# Reshaping an antibody against a bS18 acetyltransferase

The target is the [ribosomal protein bS18]-alanine N-acetyltransferase of Neptunicella marina. The site on it spans short helices and neighboring loops and strands, and the binder is an antibody Fv.

Target sequence: MSYANFLSCLSGKYFAFVAYQNEQLVGLYLAHQVLDELTLIEVGVAPEYRGKGYGKALMQHFEQQGVKRGAQQFWLEVRESNHIAIALYQSLDFSEIEIRKNYYPSENGHENAVVMSKFTF

Starting antibody: VH: QVQLQESGPGLVKPSQTLSLSCTVSGGSVSSGDYLWSWIRQYPGKGLEWIGYIFNGGRTYYNPSLKSRITISQHTSENQFSLKLNSVTVADTAVYYCARIKASVQGTGSFDIWGQGTMVTVSS VL: QSVLTQPPSASGSPGQSVTISCTGTSSDVGSYEYVSWYQHHPGKAPKLIISEDGKRASGVPDRFSGSKSGNTASLTVSGLQAEDEAEYYCSSETTEGDIVFGGGTKLTVL

Folding the sequences together gives this model.
Amino acid sequence: MSYANFLSCLSGKYFAFVAYQNEQLVGLYLAHQVLDELTLIEVGVAPEYRGKGYGKALMQHFEQQGVKRGAQQFWLEVRESNHIAIALYQSLDFSEIEIRKNYYPSENGHENAVVMSKFTF
Amino acid sequence: QVQLQESGPGLVKPSQTLSLSCTVSGGSVSSGDYLWSWIRQYPGKGLEWIGYIFNGGRTYYNPSLKSRITISQHTSENQFSLKLNSVTVADTAVYYCARIKASVQGTGSFDIWGQGTMVTVSS
Amino acid sequence: QSVLTQPPSASGSPGQSVTISCTGTSSDVGSYEYVSWYQHHPGKAPKLIISEDGKRASGVPDRFSGSKSGNTASLTVSGLQAEDEAEYYCSSETTEGDIVFGGGTKLTVL
């Protein structure tokens, strides 16, 4: 898996990495660590670099950084209707743990969140 | 390179079950990287998404067809299938299989399609 | 009945530019940055032209481009060639997680 340099951006219990290739932004993620649990807050790939495996690479980097920082469990939340993203997280061995009803705003109300988790061990 | 090919009967009688298969070559139907989908095209050029299957059997179906649809994976044959119950002449269409790559963006396109198979529902 | 609205036909002479529209609602086209576009020659598999992130698919000439403003997306084919004569479909996701298509546009090269 080839991707650009990662740059660390730290503030308190949050950390972020930005990926570059040839001085162009490829993607980023934002994580929040409390004790031995690491939550993925945000992950994204710049439009020019989508469809090339960088999203999966960013997730793998997030997991590697979490292990390095002593995390034993990873967490994320995703809209229940976002089946394409859920498929990606499941391909990385994240499991659905619970549904949080009416967690996300939507056009005509609220939408459920799927809470997903993966252990490092 | 990956290719998709639909197969099944071209003629089905009303009230019967339509059964179609999609054979994947050059790749694996069990790959976690993709969602595998059925789409149909009406004689009047309308396209309608039927549903998809991913991650070893998880499905999501078009709500308008949900009560009549079953999509299944068949890993040993490297296929996925569509069953549509209780067909009528309104189900006459060209049926396509296609795939979407899973992504962190949560959006996707059908990057590979089969050539389609015509299904006529008639007495 | 298609969910997204496309003109049923469009035409142009070789070398000209043609634009095909795709109109949806705030719950589909309006909720996403781009729509997908597919080219379909009868008897062949449909082919992805513009992906959901607005980029041309691999091997697609740069004379194809997609754009979007509000609830309306557009596919522009510049430098029109005979092989561009085909049916063109747009597609979007909905905020409910469904996938919806336009009714298709038959592009004729005169």
């Amino acid at each position: 898996m080839s991707y650009a340099n990662f740059l660390s951006c730290l503030s308190g219990k949050y950390f972020a990495f930005v990926a570059y290739q040839n001085e162009q932004l490829v993607g980023l993620y934002l994580a929040h660590q409390v004790l031995d649990e690491l939550t993925l807050i945000e992950v994204g790939v710049a439009p020019e670099y989508r469809g090339k495996g960088y999203g999966k690479a960013l997730m793998q980097h997030f997991e590697q950084q979490g292990v390095k920082r002593g995390a034993q469990q990873f967490w994320l939340e995703v809209r229940e209707s976002n089946h394409i993203a859920i498929a990606l997280y499941q391909s990385l061995d994240f499991s659905e743990i619970e549904i949080r009803k009416n967690y996300y705003p939507s056009e005509n109300g609220h939408e459920n969140a799927v809470v997903m988790s993966k252990f490092t061990f | 390179q990956v290719q998709l090919q639909e197969s099944g009967p071209g003629l089905v009688k009303p009230s019967q079950t339509l059964s179609l298969s999609c054979t994947v070559s050059g790749g694996s139907v069990s790959s976690g990287d993709y969602l595998w989908s059925w789409i149909r095209q009406y004689p009047g050029k309308g396209l309608e998404w039927i549903g998809y299957i991913f991650n070893g059997g998880r499905t999501y179906y078009n709500p308008s067809l949900k009560s009549r649809i079953t999509i299944s994976q068949h890993t040993s044959e490297n296929q996925f299938s569509l069953k549509l119950n209780s067909v009528t002449v309104a189900d006459t269409a060209v049926y396509y299989c296609a795939r979407i790559k899973a992504s962190v963006q949560g959006t996707g396109s059908f990057d590979i399609w089969g050539q389609g198979t015509m299904v006529t529902v008639s007495s | 009945q298609s969910v997204l609205t496309q003109p049923p036909s469009a035409s142009g002479s070789p070398g000209q530019s043609v634009t095909i529209s795709c109109t949806g609602t705030s719950s589909d086209v309006g909720s996403y940055e781009y729509v997908s576009w597919y080219q379909h020659h009868p008897g062949k598999a449909p082919k992805l032209i513009i992906s959901e992130d607005g980029k041309r698919a691999s091997g697609v000439p740069d004379r194809f481009s997609g754009s979007k403003s509000g609830n309306t997306a557009s596919l522009t084919v510049s430098g029109l060639q005979a092989e561009d004569e085909a049916e063109y479909y747009c597609s979007s996701e909905t905020t409910e997680g469904d996938i919806v298509f336009g009714g298709g546009t038959k592009l004729t090269v005169l």

Numbering runs sequentially along each chain, not by an antibody scheme. The starting antibody meets the target helix carrying His83, Ile84, Ala87 and Leu88, and reaches a second stretch around Pro47, Glu48 and Arg50.

All structures and binding outcomes here are computed, not measured. A script picks the replacements, and each mutant is built on and compared with the best design so far, called the reference.

## Heavy-chain Leu35Phe, light-chain Lys55Glu

Leu35 rests against target Ile84 and Ala87, while Lys55 hydrogen-bonds to the backbone of target Pro47 and Glu48. Judged against the reference, this pair confers greatly diminished predicted binding.

No reliable pose emerges. Phenylalanine may crowd the helix, or glutamate may repel Glu48.

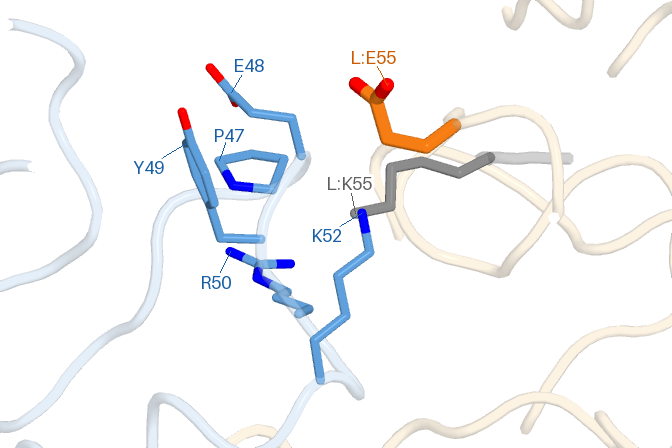
Light-chain Lys55Glu near target Pro47, Glu48 and Arg50, with the old side chain gray, the new one orange and target residues blue. These views use one predicted model apiece and draw its polar contacts as dashes; some don't hold up in repeat predictions, and the text doesn't count them.

## Heavy-chain Lys101Glu, light-chain Lys55Tyr

Lys101 only grazes target Gly51, Gly53 and Ile84, and Lys55 holds the backbone of target Pro47 and Glu48. The predicted effect is improved binding, and this mutant becomes the reference.

Glu101 hydrogen-bonds to the Gly51 and Gly53 backbone, plausibly because a carboxylate suits that loop's amide groups. Tyr55 lies against Pro47 and Glu48, and light-chain Glu52 gains a salt bridge to target Arg50. Either replacement could be responsible.

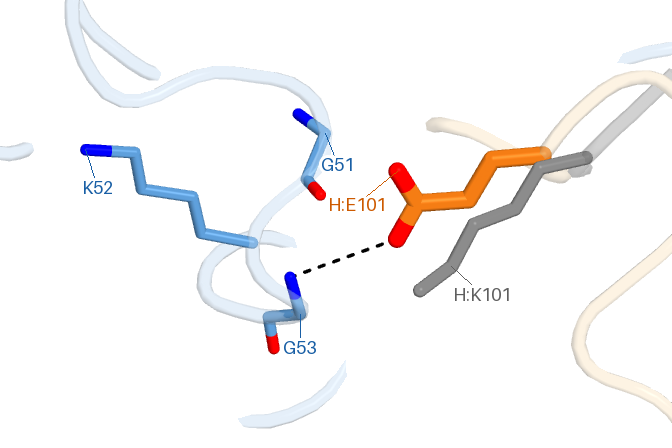
Heavy-chain Lys101Glu beside target Gly51, Lys52 and Gly53.

## Heavy-chain Tyr60Thr, light-chain Thr95Val

Tyr60 leans on target His83, and the backbone of Thr95 hydrogen-bonds to target Ser81. In this model, the pair appears to leave the antibody worse at binding.

Thr60 still reaches His83, though a small side chain probably covers it less well. Val95 loses the Ser81 bond, and heavy-chain Asn55 lets go of target Ala87 and its hydrogen bond to Gln90.

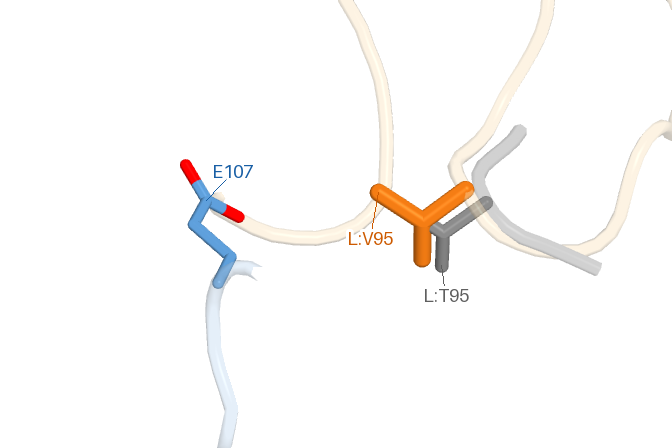
Light-chain Thr95Val with target Glu107.

## Heavy-chain Val104Pro and Gln105Asp, light-chain Ser26Lys and Glu93Tyr

Val104 sits against target Val43, Gly55 and Leu88, and Gln105 against Arg50. Ser26 and Glu93 merely brush target Glu107 and Ile84, respectively. Together the replacements confer improved predicted binding, and all are carried forward.

Pro104 keeps valine's contacts and may stiffen the CDR-H3 loop. Asp105 forms a salt bridge with Arg50, hydrogen-bonds to the target's Val45 backbone and touches Gly44. Tyr93 gives hydrophobic Ile84 a ring to pack against, while Lys26 remains peripheral. Heavy-chain Ser103 also gains a backbone hydrogen bond with target Ala85. No single replacement can take the credit.

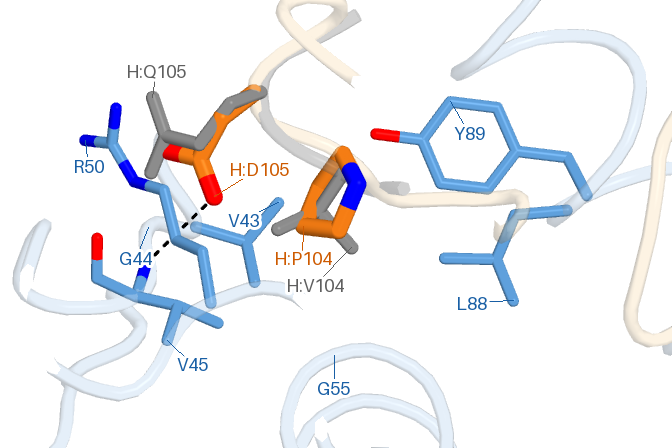
Heavy-chain Val104Pro and Gln105Asp among target Val43, Val45, Arg50 and Leu88.

## Heavy-chain Tyr52Lys and Asp105Gly

Tyr52 contacts target His83, and Asp105 engages Gly44, Val45 and Arg50. Predicted binding is much reduced relative to the reference.

Lys52 still touches His83, but without an aromatic face. Gly105 gives up all of aspartate's interactions and only skims target Asn82, a likely source of the loss.

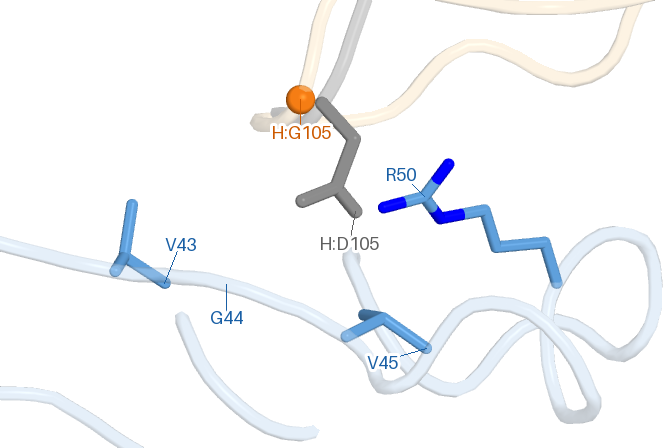
Heavy-chain Asp105Gly near target Gly44, Val45 and Arg50.

## Heavy-chain Asp105Ser, light-chain Tyr55Glu

Asp105 bridges target Val45 and Arg50, while Tyr55 covers Pro47 and Glu48. In the model, this mutant binds less well.

Ser105 touches Arg50 but has no charge to pair with it, and the Val45 hydrogen bond disappears. Glu55 loses Pro47 and sets an acid against Glu48. Both changes look unfavorable.

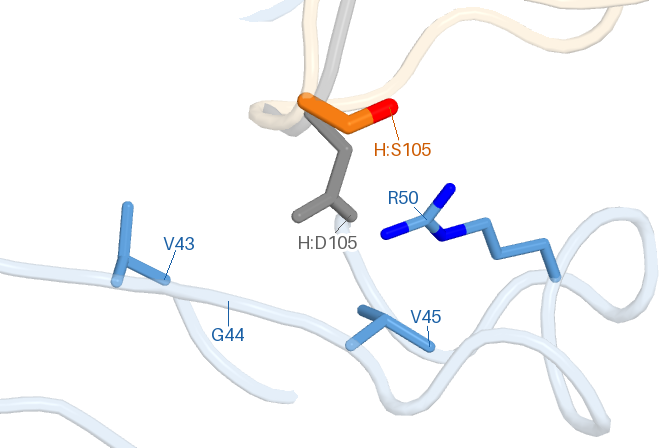
Heavy-chain Asp105Ser near target Gly44, Val45 and Arg50.

## Heavy-chain Gly57Glu, light-chain Thr95Ile

Gly57 has no lasting target contact, and in the current reference Thr95 only grazes target Ser81, Asn108 and Glu111. The pair confers improved predicted binding and gives a new reference.

Ile95 makes the backbone hydrogen bond to Ser81 and packs against Asn108, perhaps because it offers more nonpolar reach than threonine or valine. Heavy-chain Asn55 regains its bond to target Gln90. Glu57 makes no steady contact, so any contribution from it is unexplained.

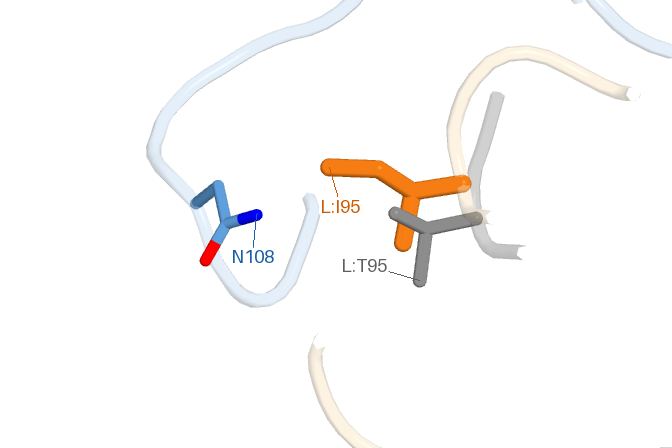
Light-chain Thr95Ile beside target Asn108.

## Heavy-chain Gly56Ser, light-chain Glu96Asp

Gly56 stays clear of the target, and Glu96 lightly touches target Ser81 and His83. The predicted effect is reduced binding.

Neither new residue adds a contact. Heavy-chain Asn55 loses its hydrogen bonds to target Ala87 and Gln90, and heavy-chain Gly32 its bond to Ser91. Glycine may permit a backbone shape that positions the neighboring Asn55.

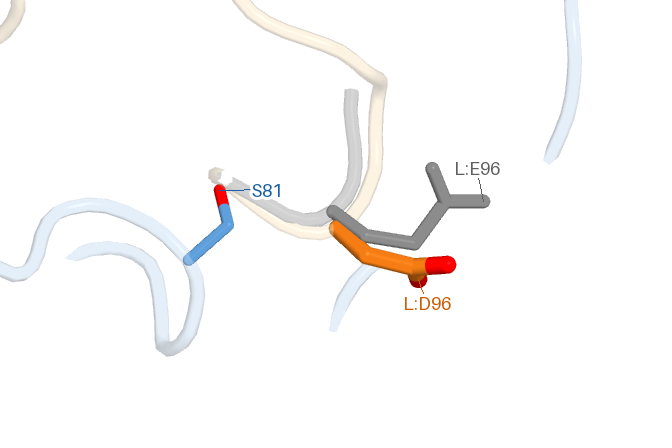
Light-chain Glu96Asp near target Ser81.

## Heavy-chain Tyr52Phe and Tyr60His

Both tyrosines rest on target His83. In this model, the mutant appears no better or worse at binding, so the reference stays.

Phe52 and His60 both keep that contact, suggesting that the rings matter more than the tyrosine hydroxyls.

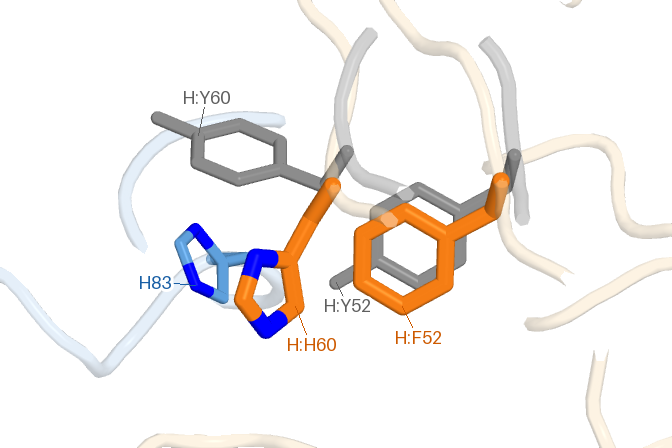
Heavy-chain Tyr52Phe and Tyr60His around target His83.

## Heavy-chain Gly56Ser and Tyr60His

Gly56 makes no steady contact, while Tyr60 meets target His83. Against the reference, the pair confers diminished predicted binding.

His60 retains His83 and Ser56 stays off the target, but heavy-chain Asn55 and Gly32 again lose their bonds to target Ala87 and Ser91. Since His60 is tolerated alongside Phe52, suspicion falls on Ser56.

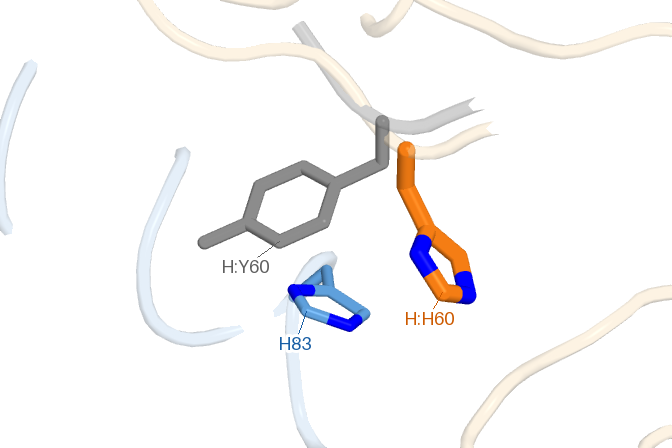
Heavy-chain Tyr60His beside target His83.

## Heavy-chain Leu35Ile, Phe54Thr and Ser103Gly, light-chain Gly97Ser

Leu35 contacts target Ile84 and Ala87, Phe54 contacts Ala87, and Ser103 bonds backbone to backbone with Ala85. Gly97 skims target Ser81 and His83. Modelled binding is reduced.

The new heavy-chain residues keep those contacts, Gly103 adds a backbone bond to Ile84, and Ser97 hydrogen-bonds to Ser81 and His83. Elsewhere, contacts with target Tyr89, Gln90 and Ser91 slip away. New hydrogen bonds apparently need not make up for a poorer fit along the helix.

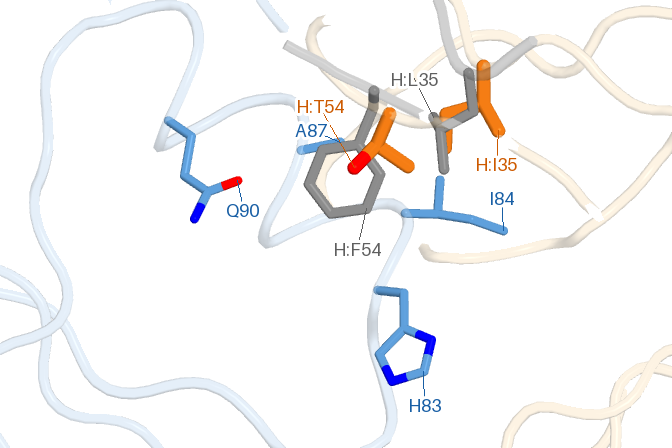
Heavy-chain Leu35Ile and Phe54Thr near target His83, Ile84, Ala87 and Gln90.

## Heavy-chain Ile100Leu, Ser103Asp and Gly106Ala, light-chain Asp53Arg

Ile100 touches target Ile84, Ser103 bonds to Ala85, Gly106 grazes Asn82, Ile84 and Ala85, and Asp53 meets Pro47. In the model, this mutant is far worse at binding.

Leu100 and Asp103 preserve the old contacts and Ala106 packs against Asn82, but Arg53 leaves Pro47 and heavy-chain Asp105 no longer packs against target Val45. Added bulk may displace CDR-H3, though the contacts hardly explain so large a drop.

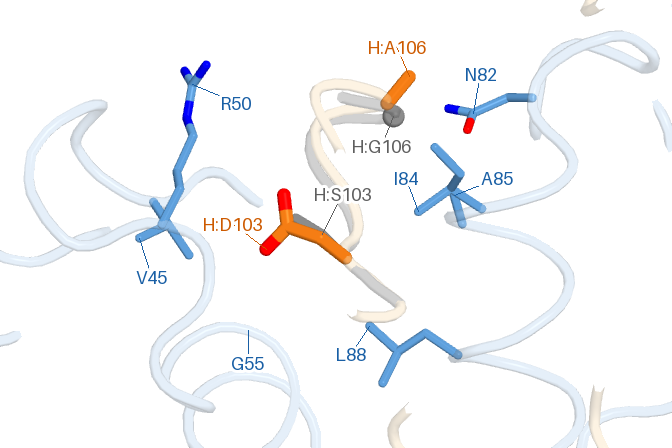
Heavy-chain Ser103Asp and Gly106Ala among target Asn82, Ile84, Ala85 and Leu88.

## Heavy-chain Asn55Gln and Asp105Glu

Asn55 hydrogen-bonds to target Gln90 and the Ala87 backbone, and Asp105 holds Val45 and Arg50. Lengthening both side chains confers diminished predicted binding.

Gln55 loses those bonds and only brushes target Ser91, suggesting that asparagine's length matters. Glu105 keeps the Val45 hydrogen bond and touches Arg50, but without the salt bridge.

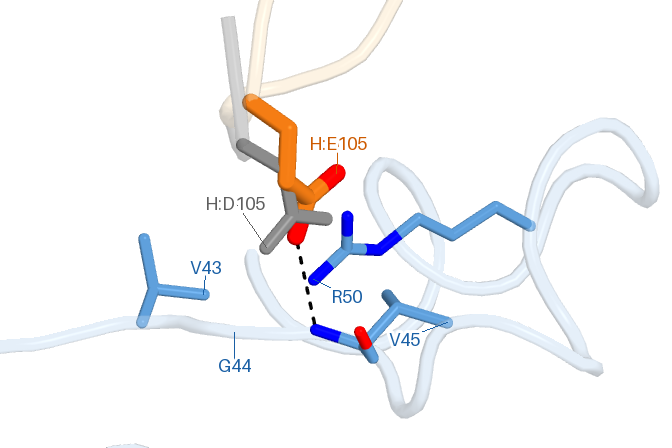
Heavy-chain Asp105Glu near target Gly44, Val45 and Arg50.

## Heavy-chain Ser103Val, light-chain Gly97Leu

Ser103 bonds to the backbone of target Ala85, and Gly97 lies lightly against Ser81 and His83. The predicted effect is sharply reduced binding.

Val103 keeps the backbone bond, while Leu97 finds no stable contact. Heavy-chain Asn55 no longer packs against target Gln90 and Ser91, nor heavy-chain Asp105 against Gly44. One or both positions may lack room for a branched side chain.

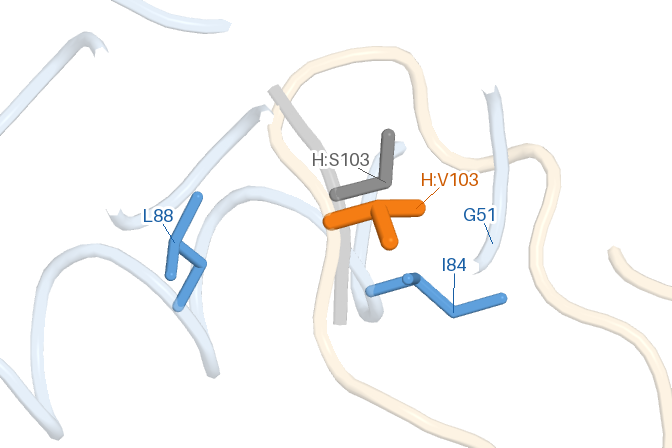
Heavy-chain Ser103Val near target Gly51, Ile84 and Leu88.

## Heavy-chain Glu101His, light-chain Ile95Gln

Glu101 hydrogen-bonds to the backbone of target Gly51 and Gly53, while Ile95 bonds to Ser81 and rests on Asn108. In this model, the pair appears to weaken binding.

His101 keeps the bond to Gly53 but not to Gly51, as might be expected without a carboxylate. Gln95 retains the Ser81 bond, which needs only backbone, but loses the Asn108 packing.

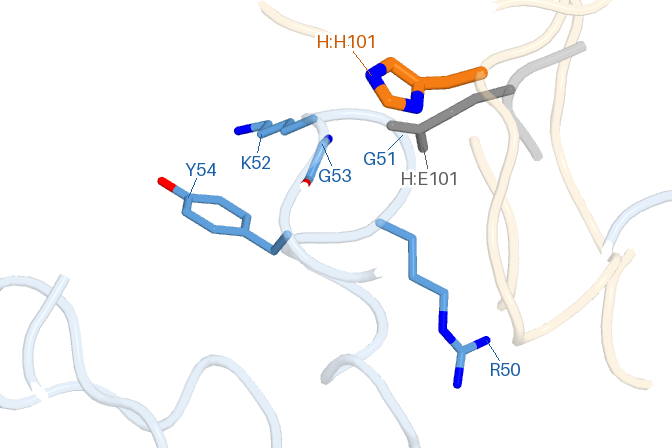
Heavy-chain Glu101His beside target Gly51, Lys52 and Gly53.

## Heavy-chain Tyr60His and Asp105Glu

Tyr60 contacts target His83, and Asp105 engages Gly44, Val45 and Arg50. The pair confers essentially no change in predicted binding, and the reference stands.

His60 stays on His83. Glu105 again keeps the Val45 bond and Arg50 packing without a salt bridge, so that bridge seems dispensable. This also points to Gln55 as the likelier cause of the loss with Asn55Gln and Asp105Glu.

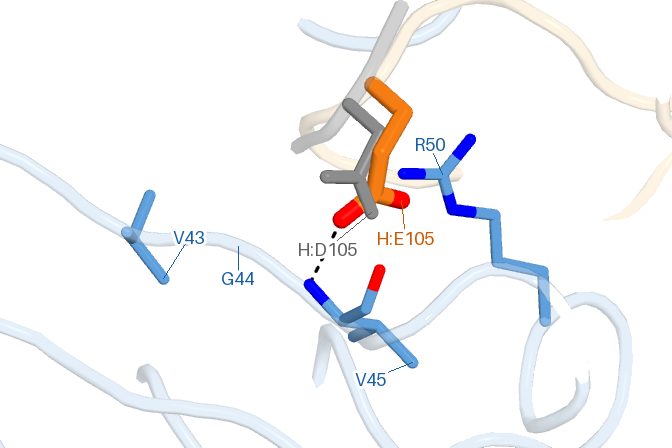
Heavy-chain Asp105Glu with target Val43, Val45 and Arg50.

## Heavy-chain Asp33Tyr, Glu101Lys and Asp105Ser, light-chain Tyr55Leu

Asp33 forms a salt bridge with target Lys56, Glu101 binds the Gly51 and Gly53 backbone, Asp105 holds Val45 and Arg50, and Tyr55 covers Pro47 and Glu48. Predicted binding falls far below the reference.

The model finds no convincing pose. Removing these acids opposite a basic stretch of the target is a plausible cause, though the replacements cannot be separated.

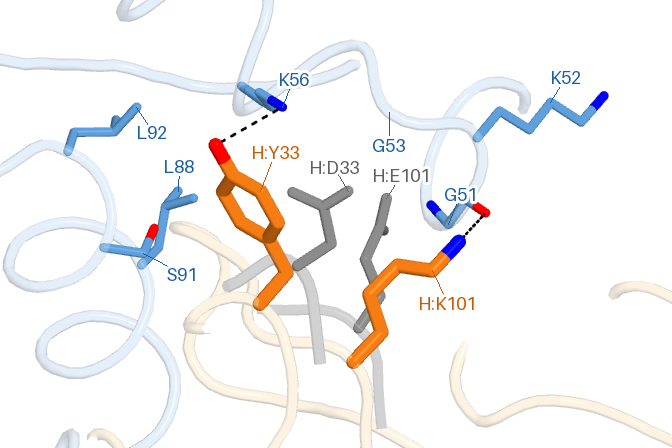
Heavy-chain Glu101Lys and Asp33Tyr near target Gly51, Gly53, Lys56 and Ser91.

## The resulting design

The best design carries heavy-chain Gly57Glu, Lys101Glu, Val104Pro and Gln105Asp, with light-chain Ser26Lys, Lys55Tyr, Glu93Tyr and Thr95Ile. It is predicted to bind far better than the starting antibody, with a confidently modelled interface.

Final antibody: VH: QVQLQESGPGLVKPSQTLSLSCTVSGGSVSSGDYLWSWIRQYPGKGLEWIGYIFNGERTYYNPSLKSRITISQHTSENQFSLKLNSVTVADTAVYYCARIEASPDGTGSFDIWGQGTMVTVSS VL: QSVLTQPPSASGSPGQSVTISCTGTKSDVGSYEYVSWYQHHPGKAPKLIISEDGYRASGVPDRFSGSKSGNTASLTVSGLQAEDEAEYYCSSYTIEGDIVFGGGTKLTVL

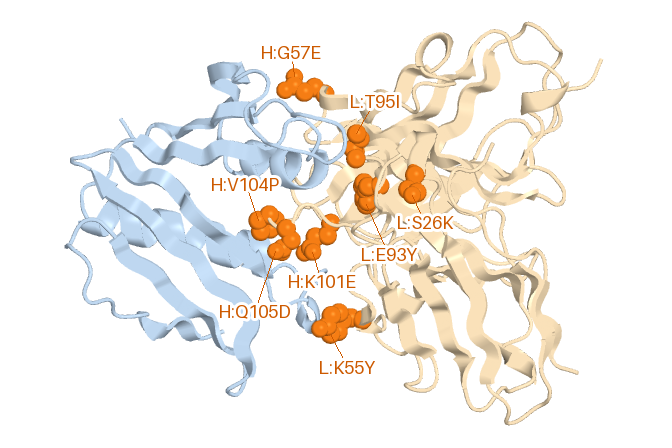
The final complex, with the target pale blue, the antibody pale orange and side chains that differ from the start as orange spheres.

## What this target wants

The predictions favor acidic side chains facing the target's stretch from Val45 to Lys56. On the heavy chain, that means Glu101 at the Gly51 and Gly53 backbone, aspartate or glutamate at 105 by Val45 and Arg50, and Asp33 opposite Lys56.

Along the target helix, they favor nonpolar packing on Ile84, Ala87 and Leu88 from heavy-chain Leu35, Phe54, Ile100, Ala102 and Pro104 and light-chain Tyr93. Target His83 suits rings at heavy-chain 52 and 60, and Ala87 and Gln90 suit heavy-chain Asn55 with glycine next to it. At the edges, light-chain Tyr55 covers target Pro47 and Glu48, and light-chain Ile95 meets Asn108.

The predictions disfavor an acid at light-chain 55, glycine or serine at heavy-chain 105, and extra bulk at heavy-chain 56 and 103 or light-chain 97. Every mutant combines replacements, so these preferences remain inferences.